The starting design is a 79-residue helical minibinder against the probable GTP-binding protein EngB from Holosporaceae, or possibly one domain of it. Nothing here is measured: every structure and outcome is computed.

Target sequence: MIKVVNKTYFISELPENNKYEIAFIGRSNVGKSSLLNAILNHKISRVSKTPGCTRWLGYYQFKDISLIDLPGYGYAEMSKKRIGLIDTMIEKYLLSGRVNELWVLIDSRRGIMEIDLEIINFARENNVELKIISTKNDKKDVKIMEAYFYTSAKTKHGIDKITAYMNEINSNHSNHR

Starting binder sequence: MTREERADRALDRLIARFGSRFNPRDIQAVYETARHAVSQAPGDRLTPEAQAEFVRHAAIDYGLAPEVILAAFDEAYAL

Here is the predicted structure of the unmutated complex.
């Protein structure tokens, strides 16, 4: 059962969450929307006049798991005067205590970059459970990196492993109600 | 000046005005979010109702006084 909920700018507009929550984040153009579409078997529409940018938070459900689509970072049109590498909304969300797992998507051809490390370090310092997801593994010149899942939304590689993982969470979550 | 340069100057004005009372990173985040909201709205302008809802939630999420968020919209509309 998949539910698509409104896009919003604000954490205070997200539904109250008493379900297991997985948040997705990554550099703009890392393939986050494509991965979510593959997991949900639905096309999610993202529209912005700013190239490569969205500031929407997306809320979706995979059975009894909440999936949060966080805004991308590191896009070319971002202000060069950015104070800090990541948006304070992202920090406030991660500190809110609502997220169970943060999935950091990394383009397999680029690997982990400095801005990715800022998010990874922030999550670790604040005891947010983190998983590295390697994306676009159908491309040439993929770098060797350690990741929890290796995926390609184009070929559907790794998607069945992700859905199996989520189904296992659902079984465990139901047992711990 | 480019649009980015005008936006950077607008942010400087907001921080100069409010940065002693509020975290400049929060001011920046709200300004950037307001810019995005304006860019997505028909005619590049939110309805009064949509703007009021934005101001209310931004104040909750960022701990900013409504006047900061309203000023961010003034700058976004002037951009």
């Amino acid at each position: 059962m998949i539910k698509v909920v409104n896009k919003t700018y604000f954490i205070s507009e997200l539904p109250e969450n008493n379900k297991y929550e997985i948040a997705f984040i990554g550099r703009s153009n890392v393939g986050k929307s494509s991965l979510l579409n593959a997991i949900l078997n639905h096309k999610i529409s993202r529209v912005s006049k700013t190239p490569g940018c969205t500031r929407w938070l997306g809320y979706y459900q995979f059975k009894d798991i909440s999936l949060i689509d966080l805004p991308g970072y590191g896009y070319a049109e971002m202000s060069k005067k950015r104070i800090g590498l990541i948006d304070t909304m992202i920090e406030k969300y991660l500190l809110s205590g609502r997220v169970n797992e943060l999935w950091v998507l990394i383009d397999s051809r680029r690997g982990i970059m400095e801005i990715d490390l800022e998010i990874i370090n922030f999550a670790r310092e604040n005891n947010v459970e983190l998983k590295i997801i390697s994306t676009k593994n159908d491309k040439k010149d993929v770098k060797i990196m350690e990741a929890y899942f290796y995926t390609s939304a184009k070929t559907k590689h790794g998607i069945d492993k992700i859905t199996a993982y989520m189904n296992e969470i659902n079984s465990n979550h139901s047992n711990h109600r | 000046m480019t649009r980015e340069e005008r936006a950077d100057r607008a942010l400087d004005r907001l921080i100069a005005r409010f940065g002693s009372r509020f975290n400049p990173r929060d001011i920046q985040a709200v300004y950037e979010t307001a810019r995005h909201a304006v860019s997505q709205a028909p005619g590049d302008r939110l309805t009064p109702e949509a703007q009021a809802e934005f101001v209310r939630h931004a104040a909750i999420d960022y701990g900013l006084a409504p006047e900061v968020i309203l000023a961010a919209f003034d700058e976004a509309y002037a951009l």

The binder's helix 2 runs from the target's 81–92 stretch, past R55, to Y9 and K49, making many polar contacts. Helix 3 covers target F10 and reaches I11, S12 and E13, while helix 1 meets the edge of the site near target K81.

## Design 1: H36D

Binder H36, in helix 2, hydrogen-bonds to target Y9 and S48 and lies against Y9, R55 and W56. With H36D, predicted binding improves, making this the best design so far. The aspartate keeps the Y9 bond, touches T54 and bonds to the R55 backbone. A short, negative side chain probably suits a spot beside an arginine and an available backbone NH.

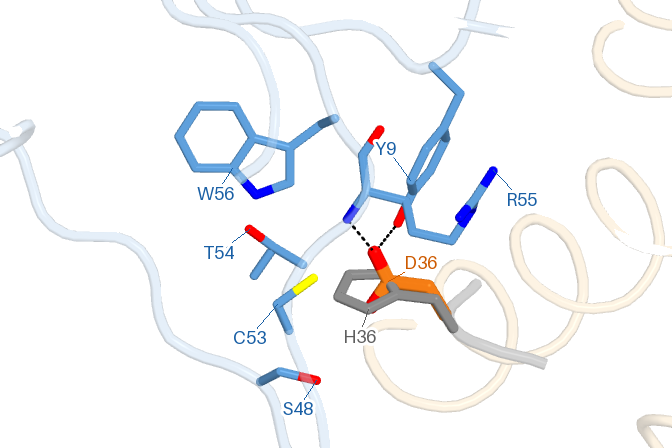
H36D with target Y9, S48, T54, R55 and W56; the old side chain is gray, the new one orange and the target's residues blue. Dashes in these pictures mark polar contacts in a single prediction; the text goes by what most predictions agree on, which may be fewer bonds.

## Design 2: E53Y

Binder E53, in helix 3, sits near the like charge of target E13. Assuming the binder acquires E53Y, the complex is expected to be less stable, so the mutation is dropped. The tyrosine touches and hydrogen-bonds to E13, which looks favorable. Binder Y62 loses contact with target F10, a possible cost, but the local contacts do not explain the result.

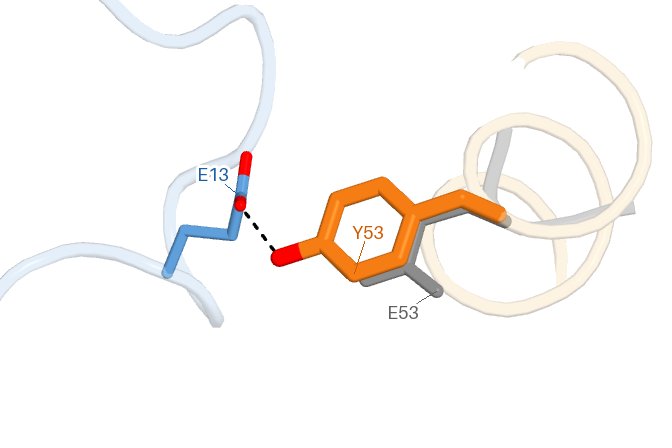
E53Y beside target E13.

## Design 3: E5Q

Binder E5, in helix 1, has no lasting contact with the target. Put simply, E5Q is predicted to leave the binder sticking about as before, and it is not kept. The glutamine is equally out of reach, so the lost charge presumably matters little.

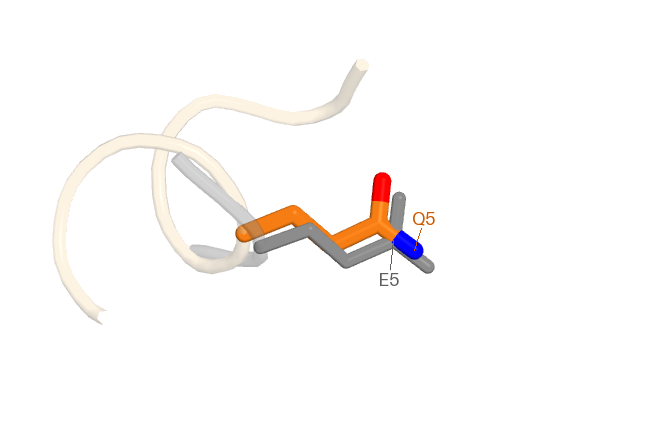
E5Q, with no target residue close enough to be drawn.

## Design 4: R25F and D26S

In helix 2, binder R25 bonds to the backbone of target I83 and I86, touches I83 and T88, and forms a salt bridge with E91. Its neighbor D26 bonds to T88 and pairs with K92. With R25F and D26S together, predicted binding suffers badly, and both are discarded.

The phenylalanine rests against I83, G84 and D87 but cannot replace the arginine's polar bonds. The serine still bonds to T88, without reaching K92. The pose shifts, and binder E32 loses its salt bridge to target R55. The original pair may hold this end of the helix in register, though the two effects cannot be separated.

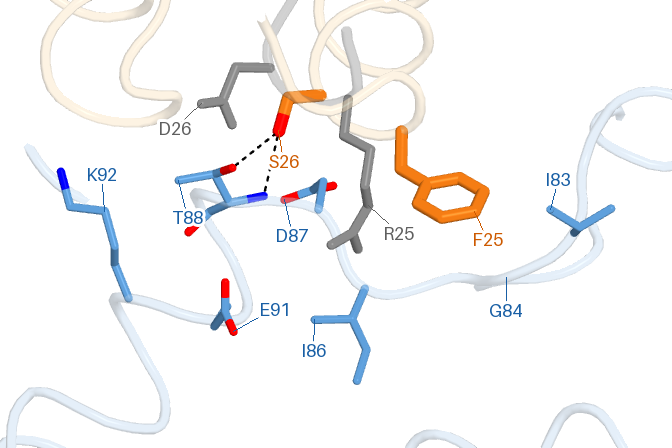
R25F and D26S with target I83, G84, I86, D87, T88, E91 and K92.

## Design 5: D36H and E53R

D36H restores histidine where the binder's aspartate bonds to target Y9 and the R55 backbone, and E53R reverses the charge facing target E13. With both, the modelled complex is about as stable as before, so neither is adopted. The histidine gives up the backbone bond, while the arginine forms a salt bridge with E13. Given design 1, a loss at 36 may be offset by a gain at 53.

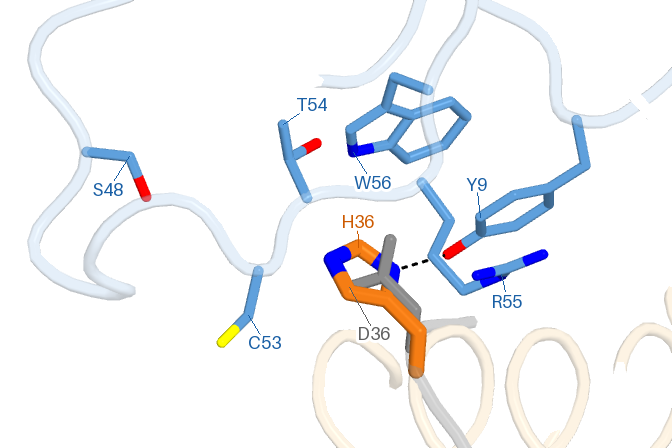
D36H with target Y9, T54, R55 and W56.

## Design 6: R25I and D61Y

Binder R25 ties helix 2 to target I83, I86 and E91. D61, in helix 3, touches target F10 and I11 and hydrogen-bonds to the I11 and S12 backbone and the S12 side chain. R25I with D61Y makes the binder stick far less tightly in the prediction, and the pair is rejected. No reliable placement emerges, so new contacts cannot be described. Removing polar anchors from both helices at once is a plausible cause.

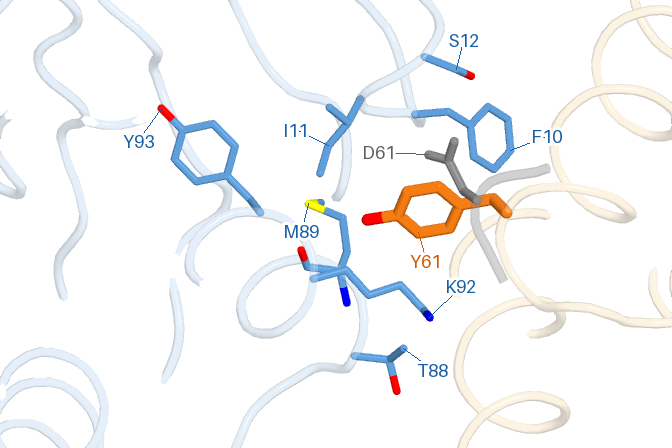
D61Y with target F10, I11, S12, T88, M89 and K92.

## Design 7: A58N and I60E

In helix 3, binder A58 sits against target F10, and I60 just brushes S12. For A58N with I60E, computed binding suffers greatly, and neither is kept. The asparagine hardly meets F10, while the glutamate touches S12 and bonds through its backbone to K92. The salt bridges of binder R25 and D26 also disappear. A larger polar group may fit poorly against the F10 ring, but I60E could be equally responsible.

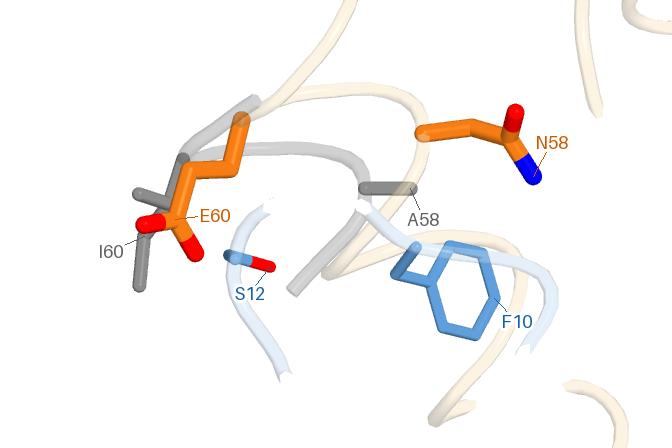
A58N and I60E with target F10 and S12.

## Design 8: A37K

Binder A37, in helix 2, touches target Y9 and bonds to it through the backbone. If the binder takes on A37K, the complex is expected to be about as stable, and alanine stays. The lysine still lies against Y9, although the hydrogen bonds to it from binder positions 36 and 37 are lost. Those bonds may matter less than covering the ring.

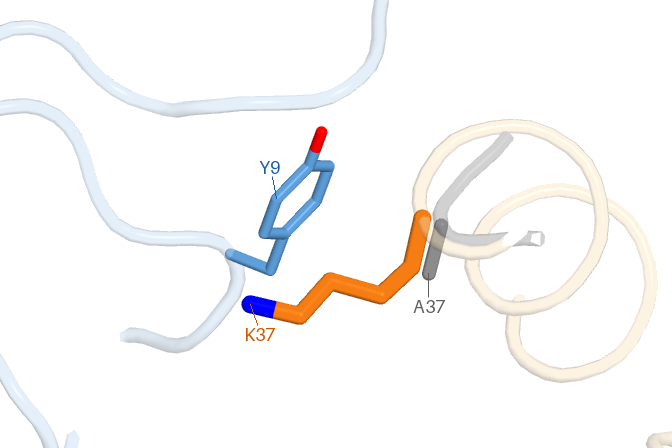
A37K beside target Y9.

## Design 9: D8L

Binder D8, in helix 1, touches target K80 and K81 in the best design so far. In short, D8L leaves the predicted grip much the same and is not carried forward. The leucine meets target M78 instead, as does binder L11. The R25 and D26 salt bridges to target E91 and K92 are lost, so either the new nonpolar contact compensates or those bridges alone contribute little.

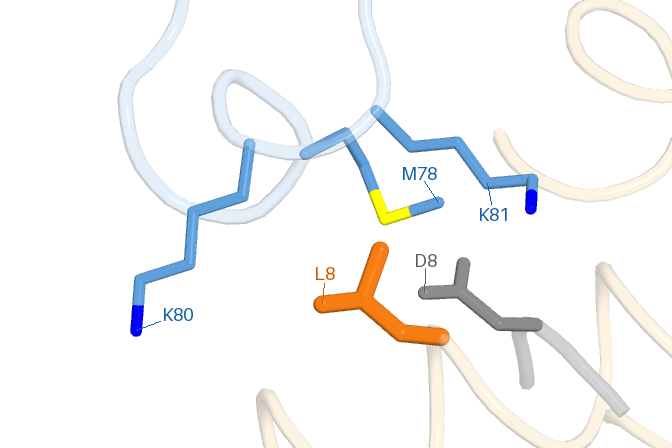
D8L with target M78, K80 and K81.

## Design 10: D26T and E32I

Binder D26 engages target T88 and K92. E32, midway along helix 2, forms salt bridges with target R55 and R82, despite lying near the negative D87. With D26T and E32I, predicted binding falls steeply, and both are dropped. The threonine only grazes T88, and the isoleucine touches R55 without any charge pairing. Stripping two acids from a surface with several basic residues probably accounts for the loss, in unknown shares.

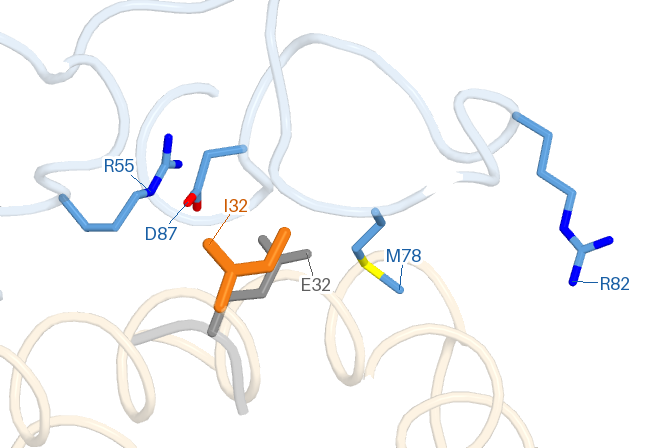
E32I with target R55, M78, R82 and D87.

## Design 11: Q40E and E53R

Binder Q40, at the end of helix 2, only skims target Y9, V47, T54 and W56, and E53 still faces target E13. Given Q40E and E53R, the complex is predicted to be more stable, and this becomes the best design so far, with D36 retained.

The glutamate hydrogen-bonds to the K49 backbone, and the arginine lies against E13 in a salt bridge. Turning repulsion into attraction is a likely benefit, consistent with design 5, but neither mutation is tested alone.

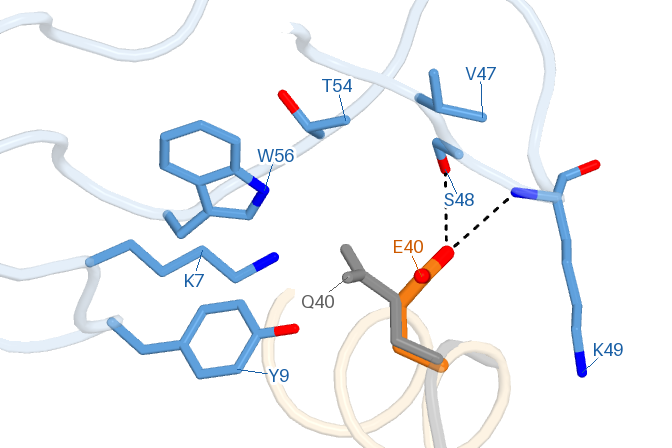
Q40E with target Y9, V47, K49, T54 and W56.

## Design 12: D26A and D61F

Binder D26 holds target T88 and K92, and D61 bonds to target I11 and S12. Put simply, D26A with D61F is predicted to make the binder stick far less tightly, so both are rejected. The alanine loses touch with the target. The phenylalanine spreads over F10, I11, T88, M89 and K92 but makes no hydrogen bonds. Wider nonpolar contact apparently cannot repay the polar bonds lost at the two sites.

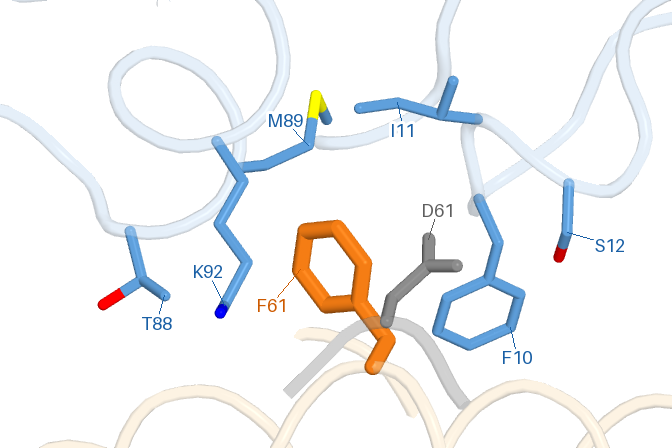
D61F with target F10, I11, S12, T88, M89 and K92.

## Design 13: D8S and E40S

Binder D8 now only grazes target S79 and K81, while E40 bonds to the K49 backbone. With D8S and E40S, predicted binding is essentially unaffected, and neither is adopted. S8 makes no persistent contact, and S40 just brushes Y9. The K49 bond therefore seems dispensable, hinting that R53 supplies more of the gain in design 11.

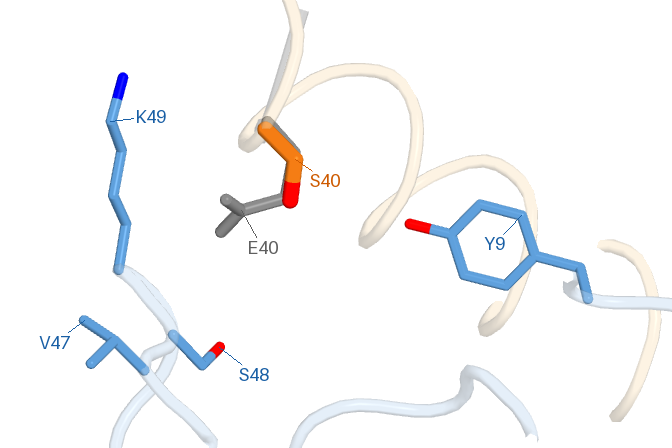
E40S with target Y9, V47, S48 and K49.

## Design 14: Y62E

Binder Y62, in helix 3, lies against target F10, M89 and K92. Assuming the binder acquires Y62E, the modelled complex is far less stable, and tyrosine stays. The glutamate forms a salt bridge with K92 but abandons F10 and M89, and binder D26 loses its bond to T88. This largely nonpolar patch probably needs the ring's coverage more than a charge partner.

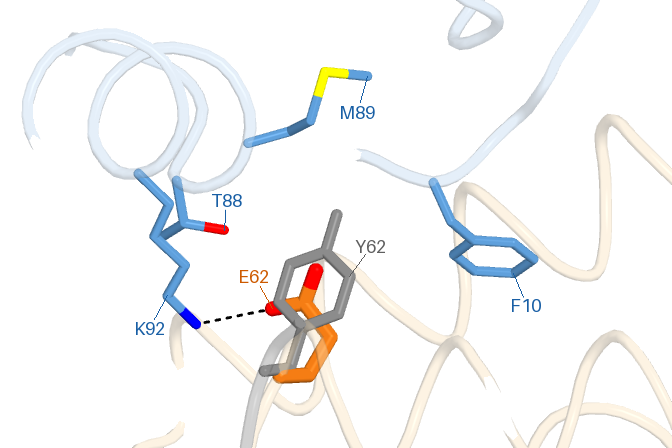
Y62E with target F10, T88, M89 and K92.

## Design 15: D61N

Binder D61 hydrogen-bonds to the backbone of target I11 and S12 and to the S12 side chain. Swapping in its uncharged counterpart, D61N, makes the binder stick less tightly in the model, and it is not kept. The asparagine retains the S12 bonds and touches F10 and M89, but loses I11. Target I11 and S12 begin a helix, where free backbone NH groups favor a carboxylate, so an amide is probably a poorer cap.

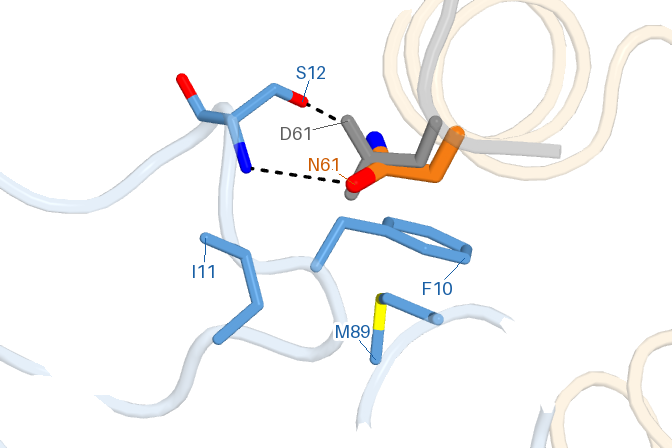
D61N with target F10, I11, S12 and M89.

## Design 16: D61V

D61V puts a branched, nonpolar side chain in place of the same binder aspartate that bonds to target I11 and S12. Predicted binding suffers, and the aspartate remains. The valine touches F10 and M89 and bonds through its backbone to K92, but leaves I11 and S12 unpartnered. Binder R25 also lets go of target I83. As with asparagine, the missing carboxylate cap is the likely cause.

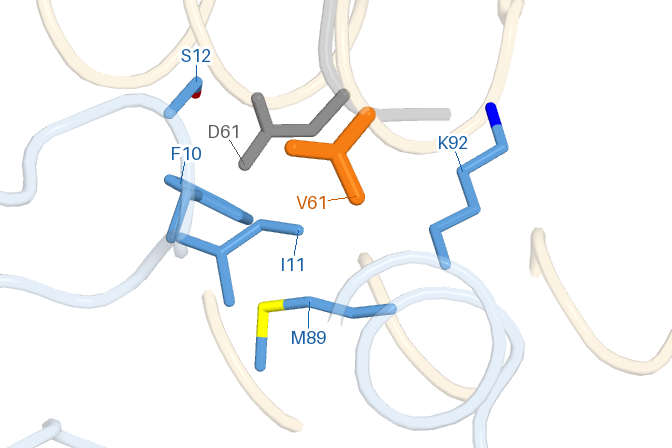
D61V with target F10, I11, S12, M89 and K92.

## Design 17: D61I and Y62E

Binder D61 caps target I11 and S12, and Y62 covers F10, M89 and K92. With D61I and Y62E, the complex is expected to be much less stable, and the pair is discarded. The binder cannot be placed with any certainty. Y62E is already very costly alone, and losing the cap as well plausibly leaves helix 3 with little to hold it.

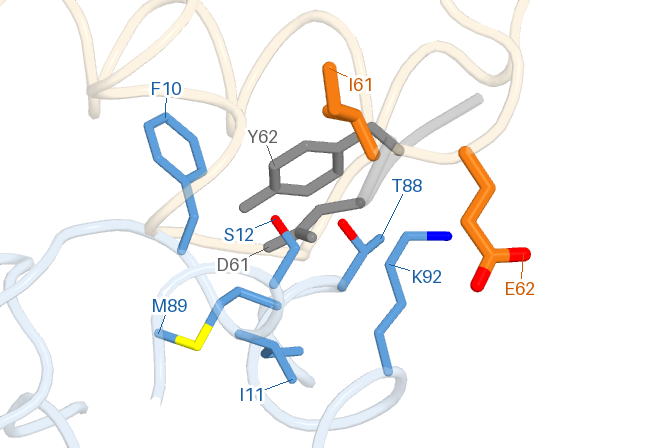
D61I and Y62E, laid onto the earlier design's pose, with target F10, I11, S12, T88, M89 and K92.

## Design 18: D36S

Binder D36 bonds to target Y9 and the R55 backbone and touches T54. Put simply, D36S is predicted to loosen the binder's hold, so D36 stays. The serine bonds to the backbone of C53 and R55 but no longer meets Y9 or T54. Backbone bonding alone seems insufficient: aspartate probably beats both serine and histidine by combining it with Y9 contact and a negative charge near R55.

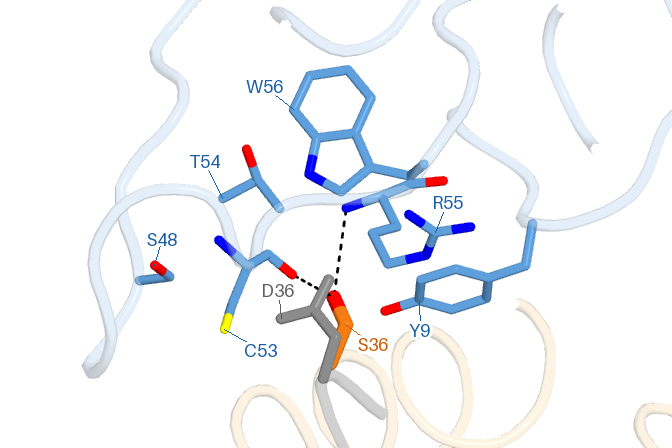
D36S with target Y9, C53, T54, R55 and W56.

## What the predictions favor

The best design overall is design 11, carrying H36D, Q40E and E53R. Its predicted binding is far better than the starting design's, and its interface is modelled with confidence.

Final binder sequence: MTREERADRALDRLIARFGSRFNPRDIQAVYETARDAVSEAPGDRLTPEAQARFVRHAAIDYGLAPEVILAAFDEAYAL

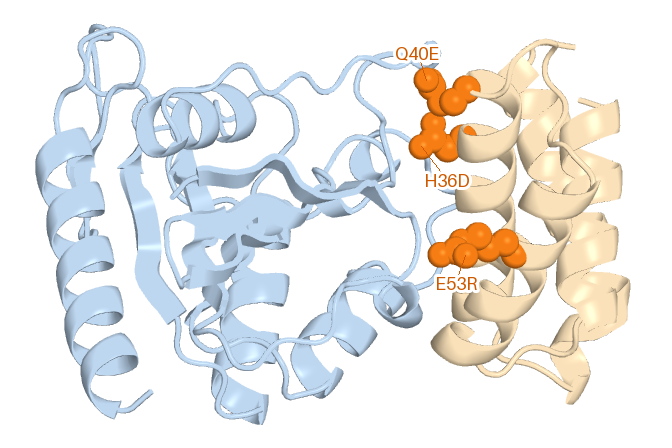
The whole final complex, with the target pale blue, the binder pale orange and the side chains that differ from the start as orange spheres.

The clearest predicted preferences are for binder D61 to cap target I11 and S12, an aromatic residue such as Y62 over target F10 and M89, and D36 between target Y9 and R55. Evidence from paired mutations also favors R53 opposite target E13, R25 against the I83 and I86 backbone, D26 by T88 and K92, E32 between R55 and R82, and a small A58 against F10. Binder positions 5, 8, 37 and 40 tolerate the substitutions tried.

The predictions argue against trading the polar anchors for hydrophobic side chains, neutralizing position 36 or 61, putting tyrosine at 53, or giving up the ring at 62 for a salt bridge.